# Antibody edits against an MmcQ-like protein

The antibody Fv studied here covers a patch of an MmcQ-like protein from Pseudomonadota where both ends of the chain meet: the N-terminal helix, the loop and strand that follow it, and the C-terminal helix. All structures and binding effects described here come from prediction rather than measurement.

Target sequence: MNKHTVTEYLLKKPYTSVSQPFGEGVDVFKVKDKMFATFSLGSGKEKGTNGKMAGHYCINLKCEPNEALALRDIFDAVIPGYHMNKKLWNTVILDGSMPQGEIERMIDNSYLLVVSKMTKKDREIISIQL

Starting antibody: VH: QVQLQESGPGLVKPSETLSLTCTVSGFSVNDRPVHWVRQAPGKGLEWLGVINYEGLTLYNTPFTSRLTISVDTSKNQFSLKLSSVTAADTAVYYCARADEQLLDHWGQGTLVTVSS VL: EIVLTQSPDFQSVTPKEKVTITCRASQSVANKLHWYQQKPDQSPKLLIKHASTLVSGIPSRFSGSGSGTDFTLTINSLEAEDAATYYCQQTQSDLWTFGQGTKLEIK

Predicted complex (target, then binder):
């Protein structure tokens, strides 16, 4: 997946918007004003990542803590969330090593996990469009 | 090929209930939500509401007291009922399939005239 | 409720000319703004999705731009078959709304 296809996949989800609240270079994706993804190009200055983000597009996604640990063990391209709560977020490095379907599944899970914490009204409204 | 077709009486008396059916083919009612939109003669499009396969609905504010949208999954059909109609409810009524919040397939529409 | 206001309501246009239709939202709809074409006695047809993405099968003379509150539909070289009413629609809020429509006629 590339920048264009990832961005399109994120934005097609119901009630999703994008902004750059941290300035140019980091796209923040929200569903009904709740963040479920960030997307940026690794500069090589990311501390604590062993240089894995350098030169790659990276997506931060919310994840259940036990699954987050399991995904990091399975995939070298999945690391603890950069600039995010490392218990609740993963960084996915788009280096070509991950199947497109797994990236899409992780995006879907982050979106649905964020939605699951919303009010009953908002959950029902969103589910109509799914 | 995805198709939607509206059907129902073309004439309804004031104060009675307008009742329409949307029969769908080329997709299952379980696969996508369906919306209802109407258009009074010579006027613009007015969104009425939406239903999904679970029967969850959302209605536009002016219609919350009079509108019922339902689904019959065994018949691949959606239904609309609008109670206590007046001449202002005279319109062409459309059902349309939504995909990713896009109304990508529309029925032909059916004209309902409210007249005594 | 998010109100969408289109401009102009009506325009009489010459074939081959460029036509611009605007849609202004009463509050931000992000990129969840879509354009439909409705020819006389026909159902609406989706033209542009997500502000600027051309739907498959739609002629390339149609384009869309904008985000947030200000959106534009452009027909770069009007053809006779483009005589229709054009509607913008937002899907950002719980309750969806359409603009009032812009009718294009051929001179």
């Amino acid at each position: 997946m590339n920048k264009h296809t990832v961005t399109e996949y994120l934005l097609k989800k119901p009630y999703t918007s994008v902004s750059q609240p941290f300035g140019e270079g980091v796209d923040v994706f929200k569903v009904k004003d709740k963040m479920f993804a960030t997307f940026s190009l690794g500069s090589g200055k990311e501390k604590g990542t062993n240089g894995k983000m350098a030169g790659h597009y990276c997506i931060n996604l919310k994840c259940e803590p036990n699954e987050a640990l399991a995904l990091r063990d399975i995939f070298d391209a999945v690391i603890p969330g950069y600039h995010m709560n490392k218990k609740l977020w993963n960084t996915v490095i788009l280096d070509g090593s991950m199947p497109q379907g797994e990236i899409e599944r992780m995006i879907d899970n982050s979106y649905l996990l964020v939605v699951s914490k919303m009010t009953k009204k908002d959950r029902e409204i969103i589910s109509i469009q799914l | 090929q995805v198709q939607l077709q509206e059907s129902g009486p073309g004439l309804v008396k004031p104060s009675e209930t307008l009742s329409l059916t949307c029969t769908v083919s080329g997709f299952s009612v379980n696969d996508r939500p369906v919306h209802w939109v109407r258009q009074a003669p010579g006027k613009g499009l007015e969104w009425l509401g939406v239903i999904n396969y679970e029967g969850l609905t959302l209605y536009n504010t002016p219609f919350t007291s009079r509108l019922t949208i339902s689904v019959d999954t065994s018949k691949n059909q959606f239904s609309l009922k609008l109670s206590s109609v007046t001449a202002a409810d005279t319109a062409v009524y459309y059902c349309a399939r939504a995909d990713e919040q896009l109304l990508d397939h529309w029925g032909q529409g059916t004209l309902v005239t409210v007249s005594s | 409720e998010i109100v969408l206001t289109q401009s102009p309501d009506f325009q009489s246009v010459t074939p081959k000319e460029k036509v611009t239709i605007t849609c202004r939202a009463s509050q931000s709809v992000a990129n969840k703004l879509h354009w439909y074409q409705q020819k006389p006695d026909q159902s609406p047809k989706l033209l542009i999705k997500h502000a600027s993405t051309l739907v498959s099968g739609i002629p390339s003379r149609f384009s869309g731009s904008g985000s947030g509150t200000d959106f534009t539909l452009t027909i770069n070289s009007l053809e006779a078959e483009d005589a229709a009413t054009y509607y913008c629609q937002q899907t950002q809020s719980d309750l969806w709304t359409f603009g009032q429509g812009t009718k294009l006629e051929i001179k």

Antibody residues are marked HC (heavy chain) or LC (light chain) and numbered sequentially along each chain. Unmarked residues belong to the target. Each mutant is built on, and compared with, the parent sequence, meaning the best design so far.

1. HC E100Y replaces a CDR-H3 glutamate that forms a salt bridge with K12, and LC T53F replaces a CDR-L2 threonine with no lasting target contact. Predicted affinity for the pair is improved, and both edits are kept. HC Y100 lies against K12, P14 and L130, LC F53 covers H4, T7, E8 and L11, and HC D99 takes over the salt bridge. Both rings probably bury more surface, though their contributions cannot be separated here.

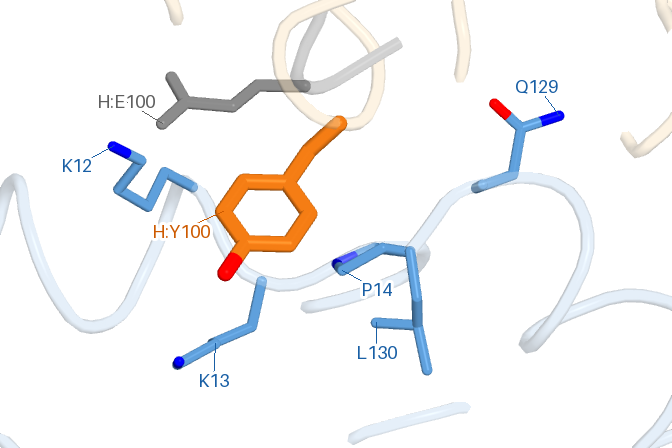
HC E100Y, with the old side chain in gray, the new one in orange, and target K12, K13, P14, Q129 and L130 in blue. Each close-up shows one of several predicted models, with close polar atoms joined by dashes; the text counts only contacts that most of the models share.

2. HC Y100G removes the ring resting on K12, P14 and L130. Swapped into the parent sequence, it impairs predicted binding and is dropped. Glycine only grazes K12, P14 and Q129, and neighboring HC Q101 loses its packing against Q129. The tyrosine likely both fills space and steadies the loop.

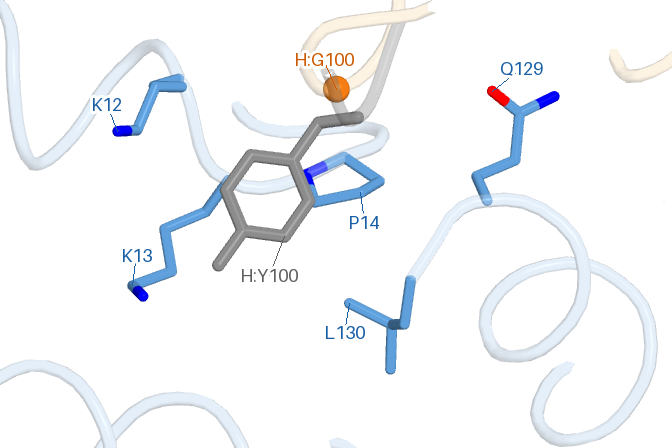
HC Y100G beside target K12, P14, Q129 and L130.

3. LC Q92Y changes a CDR-L3 glutamine that just brushes Y15. This mutant is predicted to bind better and becomes the parent sequence. The tyrosine makes only glancing contact with Y15, S17 and D33, while HC Q101 gains packing against Y15. The benefit may be indirect, since the new ring's own contacts explain little.

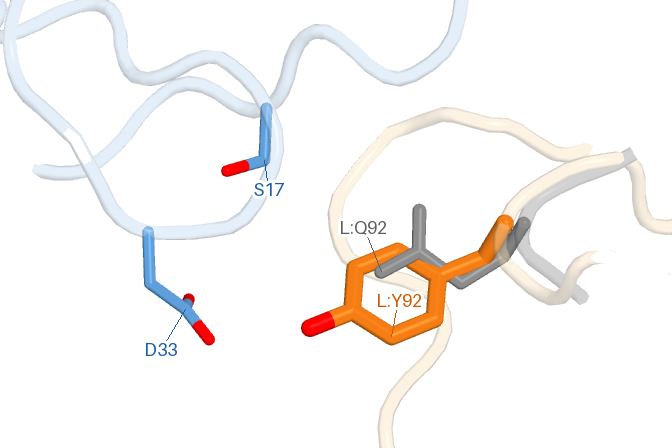
LC Q92Y near target S17 and D33.

4. LC N31D alters a CDR-L1 asparagine in faint contact with V18, while LC D94S removes a CDR-L3 aspartate that pairs with target K32 and rests on I125. Predicted affinity is severely compromised, and neither edit is kept. LC D31 skims L11, T16 and V18, and LC S94 skims Y15, I125 and Q129. Losing the salt bridge is a plausible cause, as is placing an unpaired charge near hydrophobic residues.

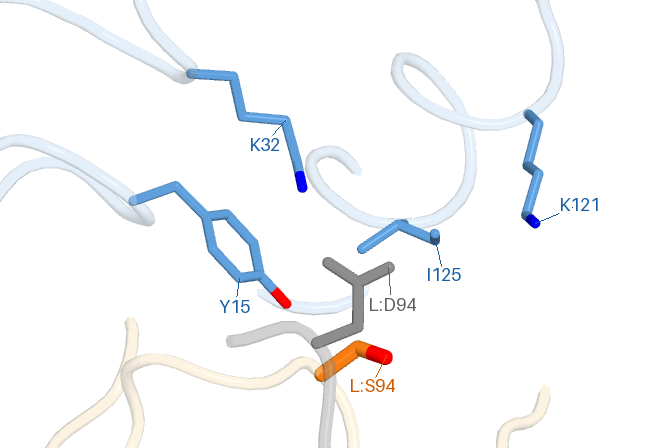
LC D94S with target Y15, K32, K121 and I125.

5. HC D99E and LC D94E lengthen the acids paired with target K12 and K32, respectively. LC K32L replaces a CDR-L1 lysine that touches Y15 and T16 and hydrogen-bonds to the L11 backbone, and LC V55E changes a CDR-L2 residue without a stable contact. Together the edits boost computed binding, and all enter the parent sequence. HC E99 keeps its salt bridge, LC E94 retains only the packing on I125, and LC E55 remains unengaged. LC L32 sits on Y15 and T16, and LC N31 gains a hydrogen bond to the V18 backbone. Leucine may seat this loop better along the strand, but no single edit can take the credit.

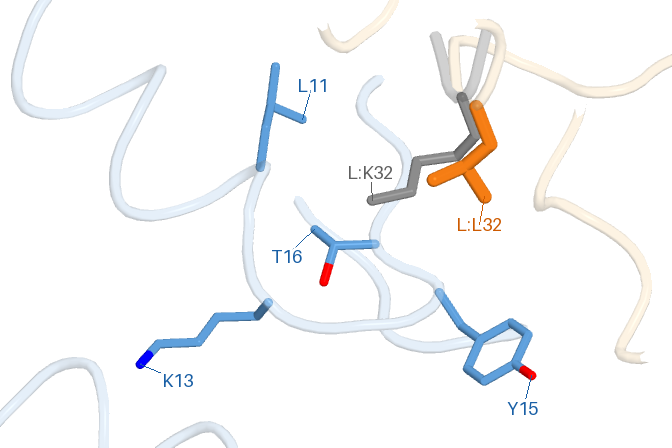
LC K32L with target L11, K13, Y15 and T16.

6. HC Y100G, now in the updated parent sequence, strips away the side chain covering K12, P14 and L130. The mutant is predicted to bind worse, so tyrosine stays. Although HC H35 gains a hydrogen bond to Q129, glycine hardly reaches the target, and packing is lost between HC Q101 and Q129, LC H50 and K12, and LC F53 and H4. The ring again appears to support its neighbors.

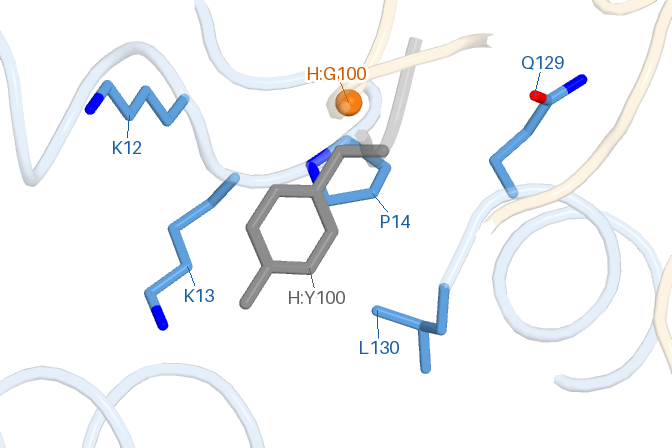
HC Y100G among target K12, K13, P14, Q129 and L130.

7. HC Q101G removes a glutamine that touches P14, Y15 and Q129 and bonds to the Y15 backbone. It comes with LC N31L at the V18 backbone bond, LC F53Y on the N-terminal helix, and LC W96M at a CDR-L3 contact with Q129. Expected affinity falls sharply, and the set is discarded. HC G101 bonds to Q129 through its backbone, LC L31 meets L11 and V18, LC Y53 keeps only H4 and E8, and LC M96 has no stable partner. The lost hydrogen bonds and thinner packing probably add up.

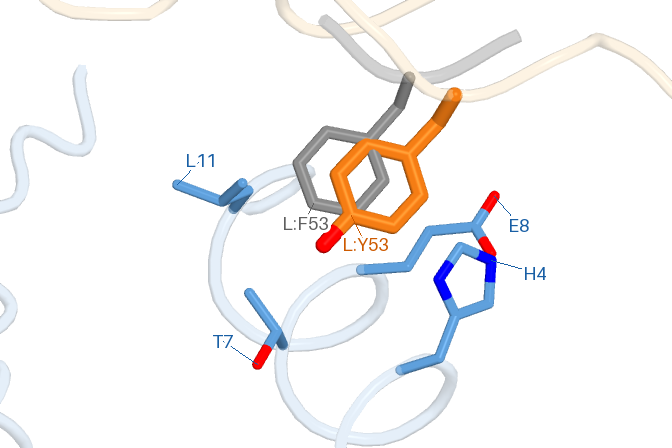
LC F53Y against target H4, T7, E8 and L11.

8. LC L32H exchanges the leucine lying on Y15 and T16 for histidine. In the parent sequence, this edit weakens modelled binding, so leucine is retained. Histidine touches T16 and bonds to its backbone but gives up Y15, while LC N31 loses its bond to V18 and LC W96 leaves Q129. Nonpolar packing seems worth more here than a new hydrogen bond.

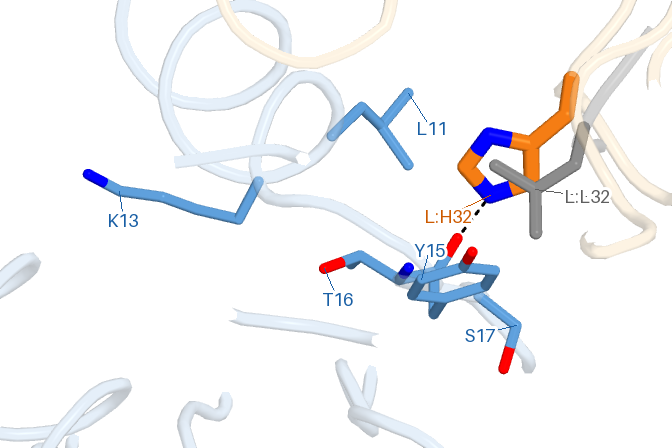
LC L32H near target Y15, T16 and S17.

9. HC E99D and LC E94D shorten the acids at K12 and I125, while LC F53T and LC W96M remove the rings on the N-terminal helix and Q129. This mutant is computed to bind worse and is set aside. HC D99 still pairs with K12, and LC D94 pairs with target K32 and K121, though close to the like charge of D122. LC T53 scarcely reaches E8, and LC M96 disengages. Lost aromatic packing probably outweighs the added salt bridges.

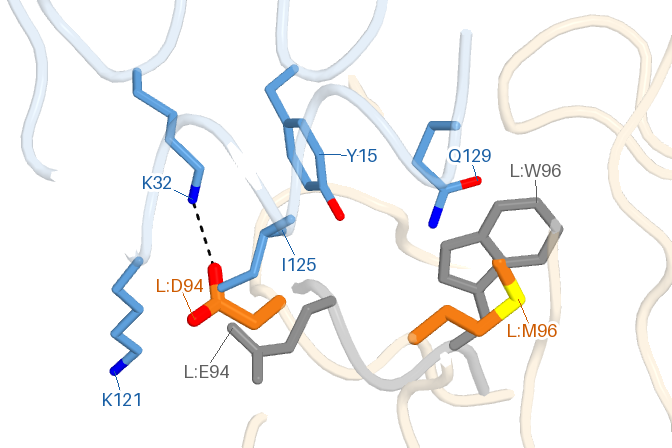
LC E94D and LC W96M with target Y15, K32, K121, I125 and Q129.

10. HC L56R replaces a CDR-H2 leucine that leans on I128. Predicted affinity is essentially unaltered, and the parent sequence stands. Arginine instead lies against E124 and forms a salt bridge with it, apparently an even trade for the hydrophobic contact.

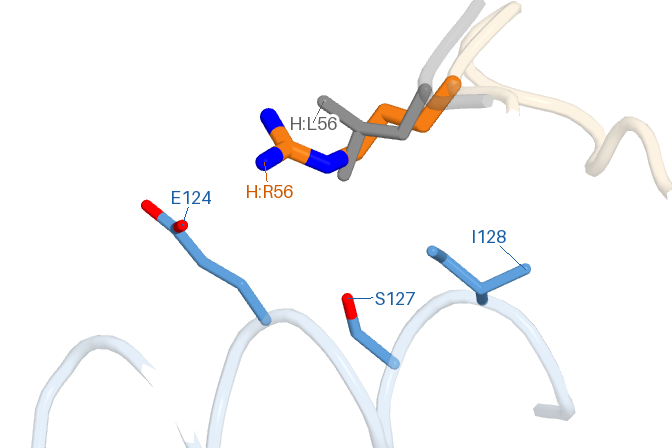
HC L56R beside target E124, S127 and I128.

11. HC V50I enlarges another CDR-H2 residue touching I128. The swap makes little difference to predicted binding and is not carried forward. Isoleucine reaches both I128 and Q129, and HC Q101 gains a hydrogen bond to Q129. The site seems to tolerate the extra carbon without rewarding it.

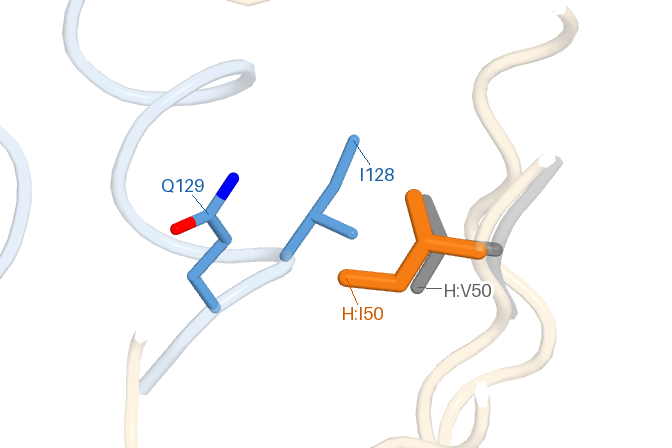
HC V50I beside target I128 and Q129.

12. HC Y100W enlarges the ring on K12, P14 and L130, and LC N31P replaces the asparagine bonded to V18. LC F53L and LC E94A trim the side chains on the N-terminal helix and I125. The mutant is predicted to bind far worse and is dropped. It cannot be placed reliably on the target, so no contacts explain the result. Proline could distort CDR-L1, but any of the edits may contribute.

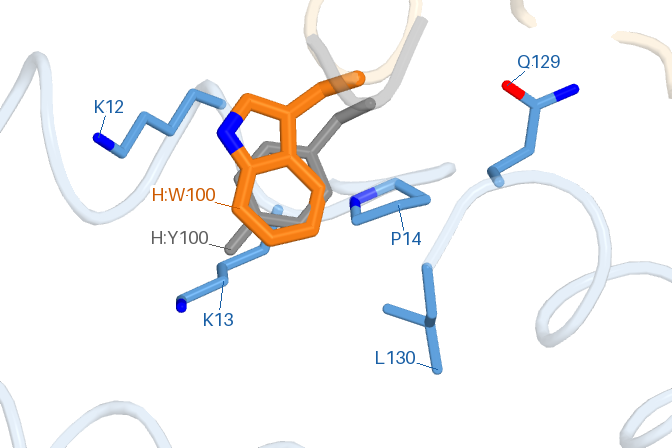
HC Y100W with target K12, P14, Q129 and L130.

13. HC Y100D and LC L32K put charges in place of the residues covering K12, P14 and L130, and Y15 and T16, respectively. LC F53T and LC W96M take the rings off the N-terminal helix and Q129. Computed affinity is heavily compromised, leaving the parent sequence unchanged. HC D100 only brushes K12, LC M96 loses contact, and both the HC E99 salt bridge and the HC Q101 bond to Y15 disappear. LC K32 bonds to the L11 and K13 backbones and LC T53 to E8, but these polar contacts apparently cannot replace what is lost.

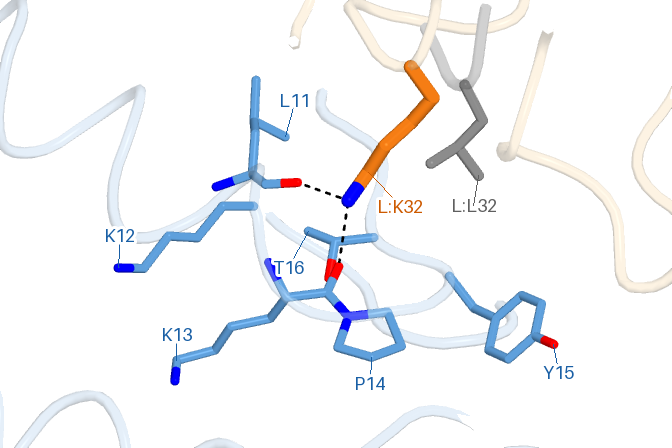
LC L32K near target L11, K13, Y15 and T16.

14. LC E94M substitutes an uncharged side chain for the glutamate resting on I125. On its own, this edit greatly impairs predicted binding, so glutamate stays. Methionine still meets I125, and HC Q101 slips off Q129, a small structural change for so large an effect. The negative charge may matter because target K32 and K121 are nearby, even without a steady salt bridge in the parent sequence.

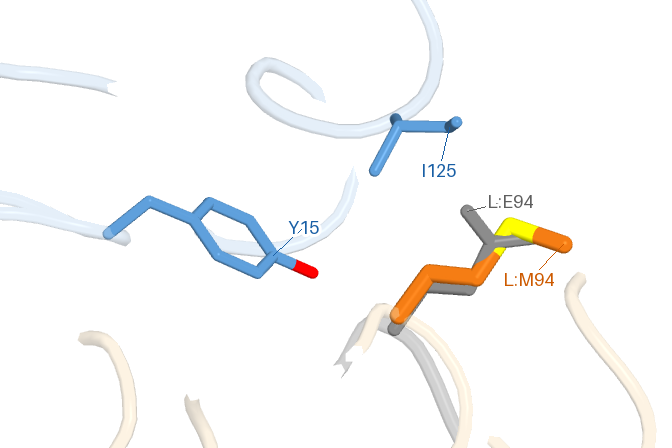
LC E94M beside target Y15 and I125.

15. HC L58E in CDR-H2 and LC T91M in CDR-L3 alter residues that lightly touch I128 and Y15, respectively. HC Y100V removes the ring on K12, P14 and L130, and LC W96T the one on Q129. This mutant is expected to bind far worse and is not kept. No dependable bound arrangement emerges, so blaming the missing rings is only a reasonable guess.

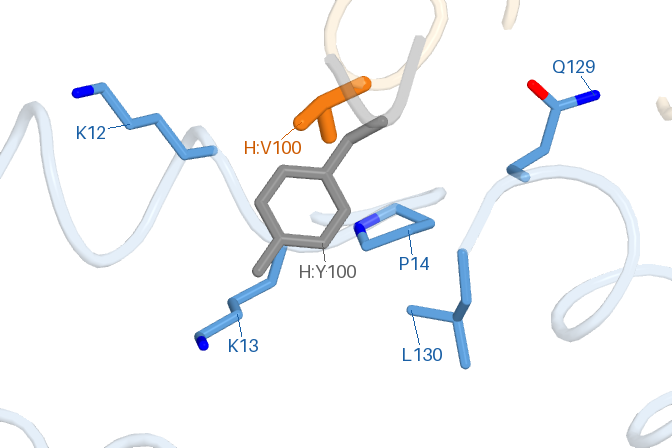
HC Y100V with target K12, P14, Q129 and L130.

The best design overall is mutant 5, which has a confidently modelled interface and is predicted to bind far better than the starting antibody. It carries HC D99E and HC E100Y, together with LC K32L, LC T53F, LC V55E, LC Q92Y and LC D94E.

Final antibody: VH: QVQLQESGPGLVKPSETLSLTCTVSGFSVNDRPVHWVRQAPGKGLEWLGVINYEGLTLYNTPFTSRLTISVDTSKNQFSLKLSSVTAADTAVYYCARAEYQLLDHWGQGTLVTVSS VL: EIVLTQSPDFQSVTPKEKVTITCRASQSVANLLHWYQQKPDQSPKLLIKHASFLESGIPSRFSGSGSGTDFTLTINSLEAEDAATYYCQQTYSELWTFGQGTKLEIK

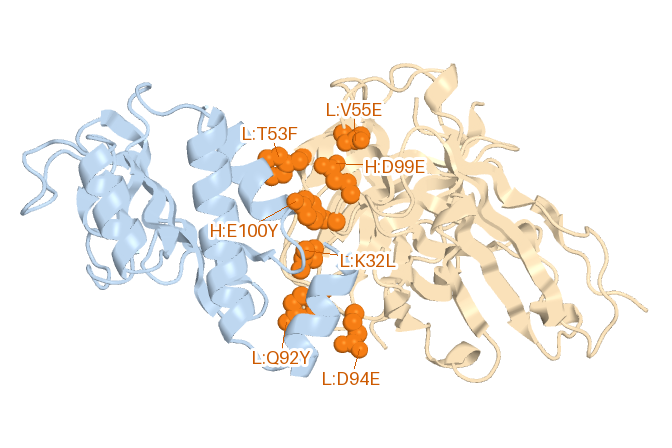
The whole final complex, with the target in pale blue, the antibody in pale orange, and side chains that differ from the start as orange spheres.

The predictions favor a binder that packs closely around the target's K12 to T16 stretch and presents acids near its lysines. Single edits support tyrosine at HC 100 over K12, P14 and L130, leucine at LC 32 on Y15 and T16, tyrosine at LC 92, and glutamate at LC 94 beside I125. Combined edits suggest, less firmly, phenylalanine at LC 53 on the N-terminal helix, tryptophan at LC 96 on Q129, an acid at HC 99 for K12, and the amides HC Q101 and LC N31 for bonding to the target backbone.

The I128 edge looks more permissive, accepting isoleucine at HC 50 or arginine at HC 56 without gain. The predictions argue against glycine at HC 100, histidine at LC 32, removing the charge at LC 94, and giving up several aromatic contacts at once, even in exchange for new hydrogen bonds or salt bridges.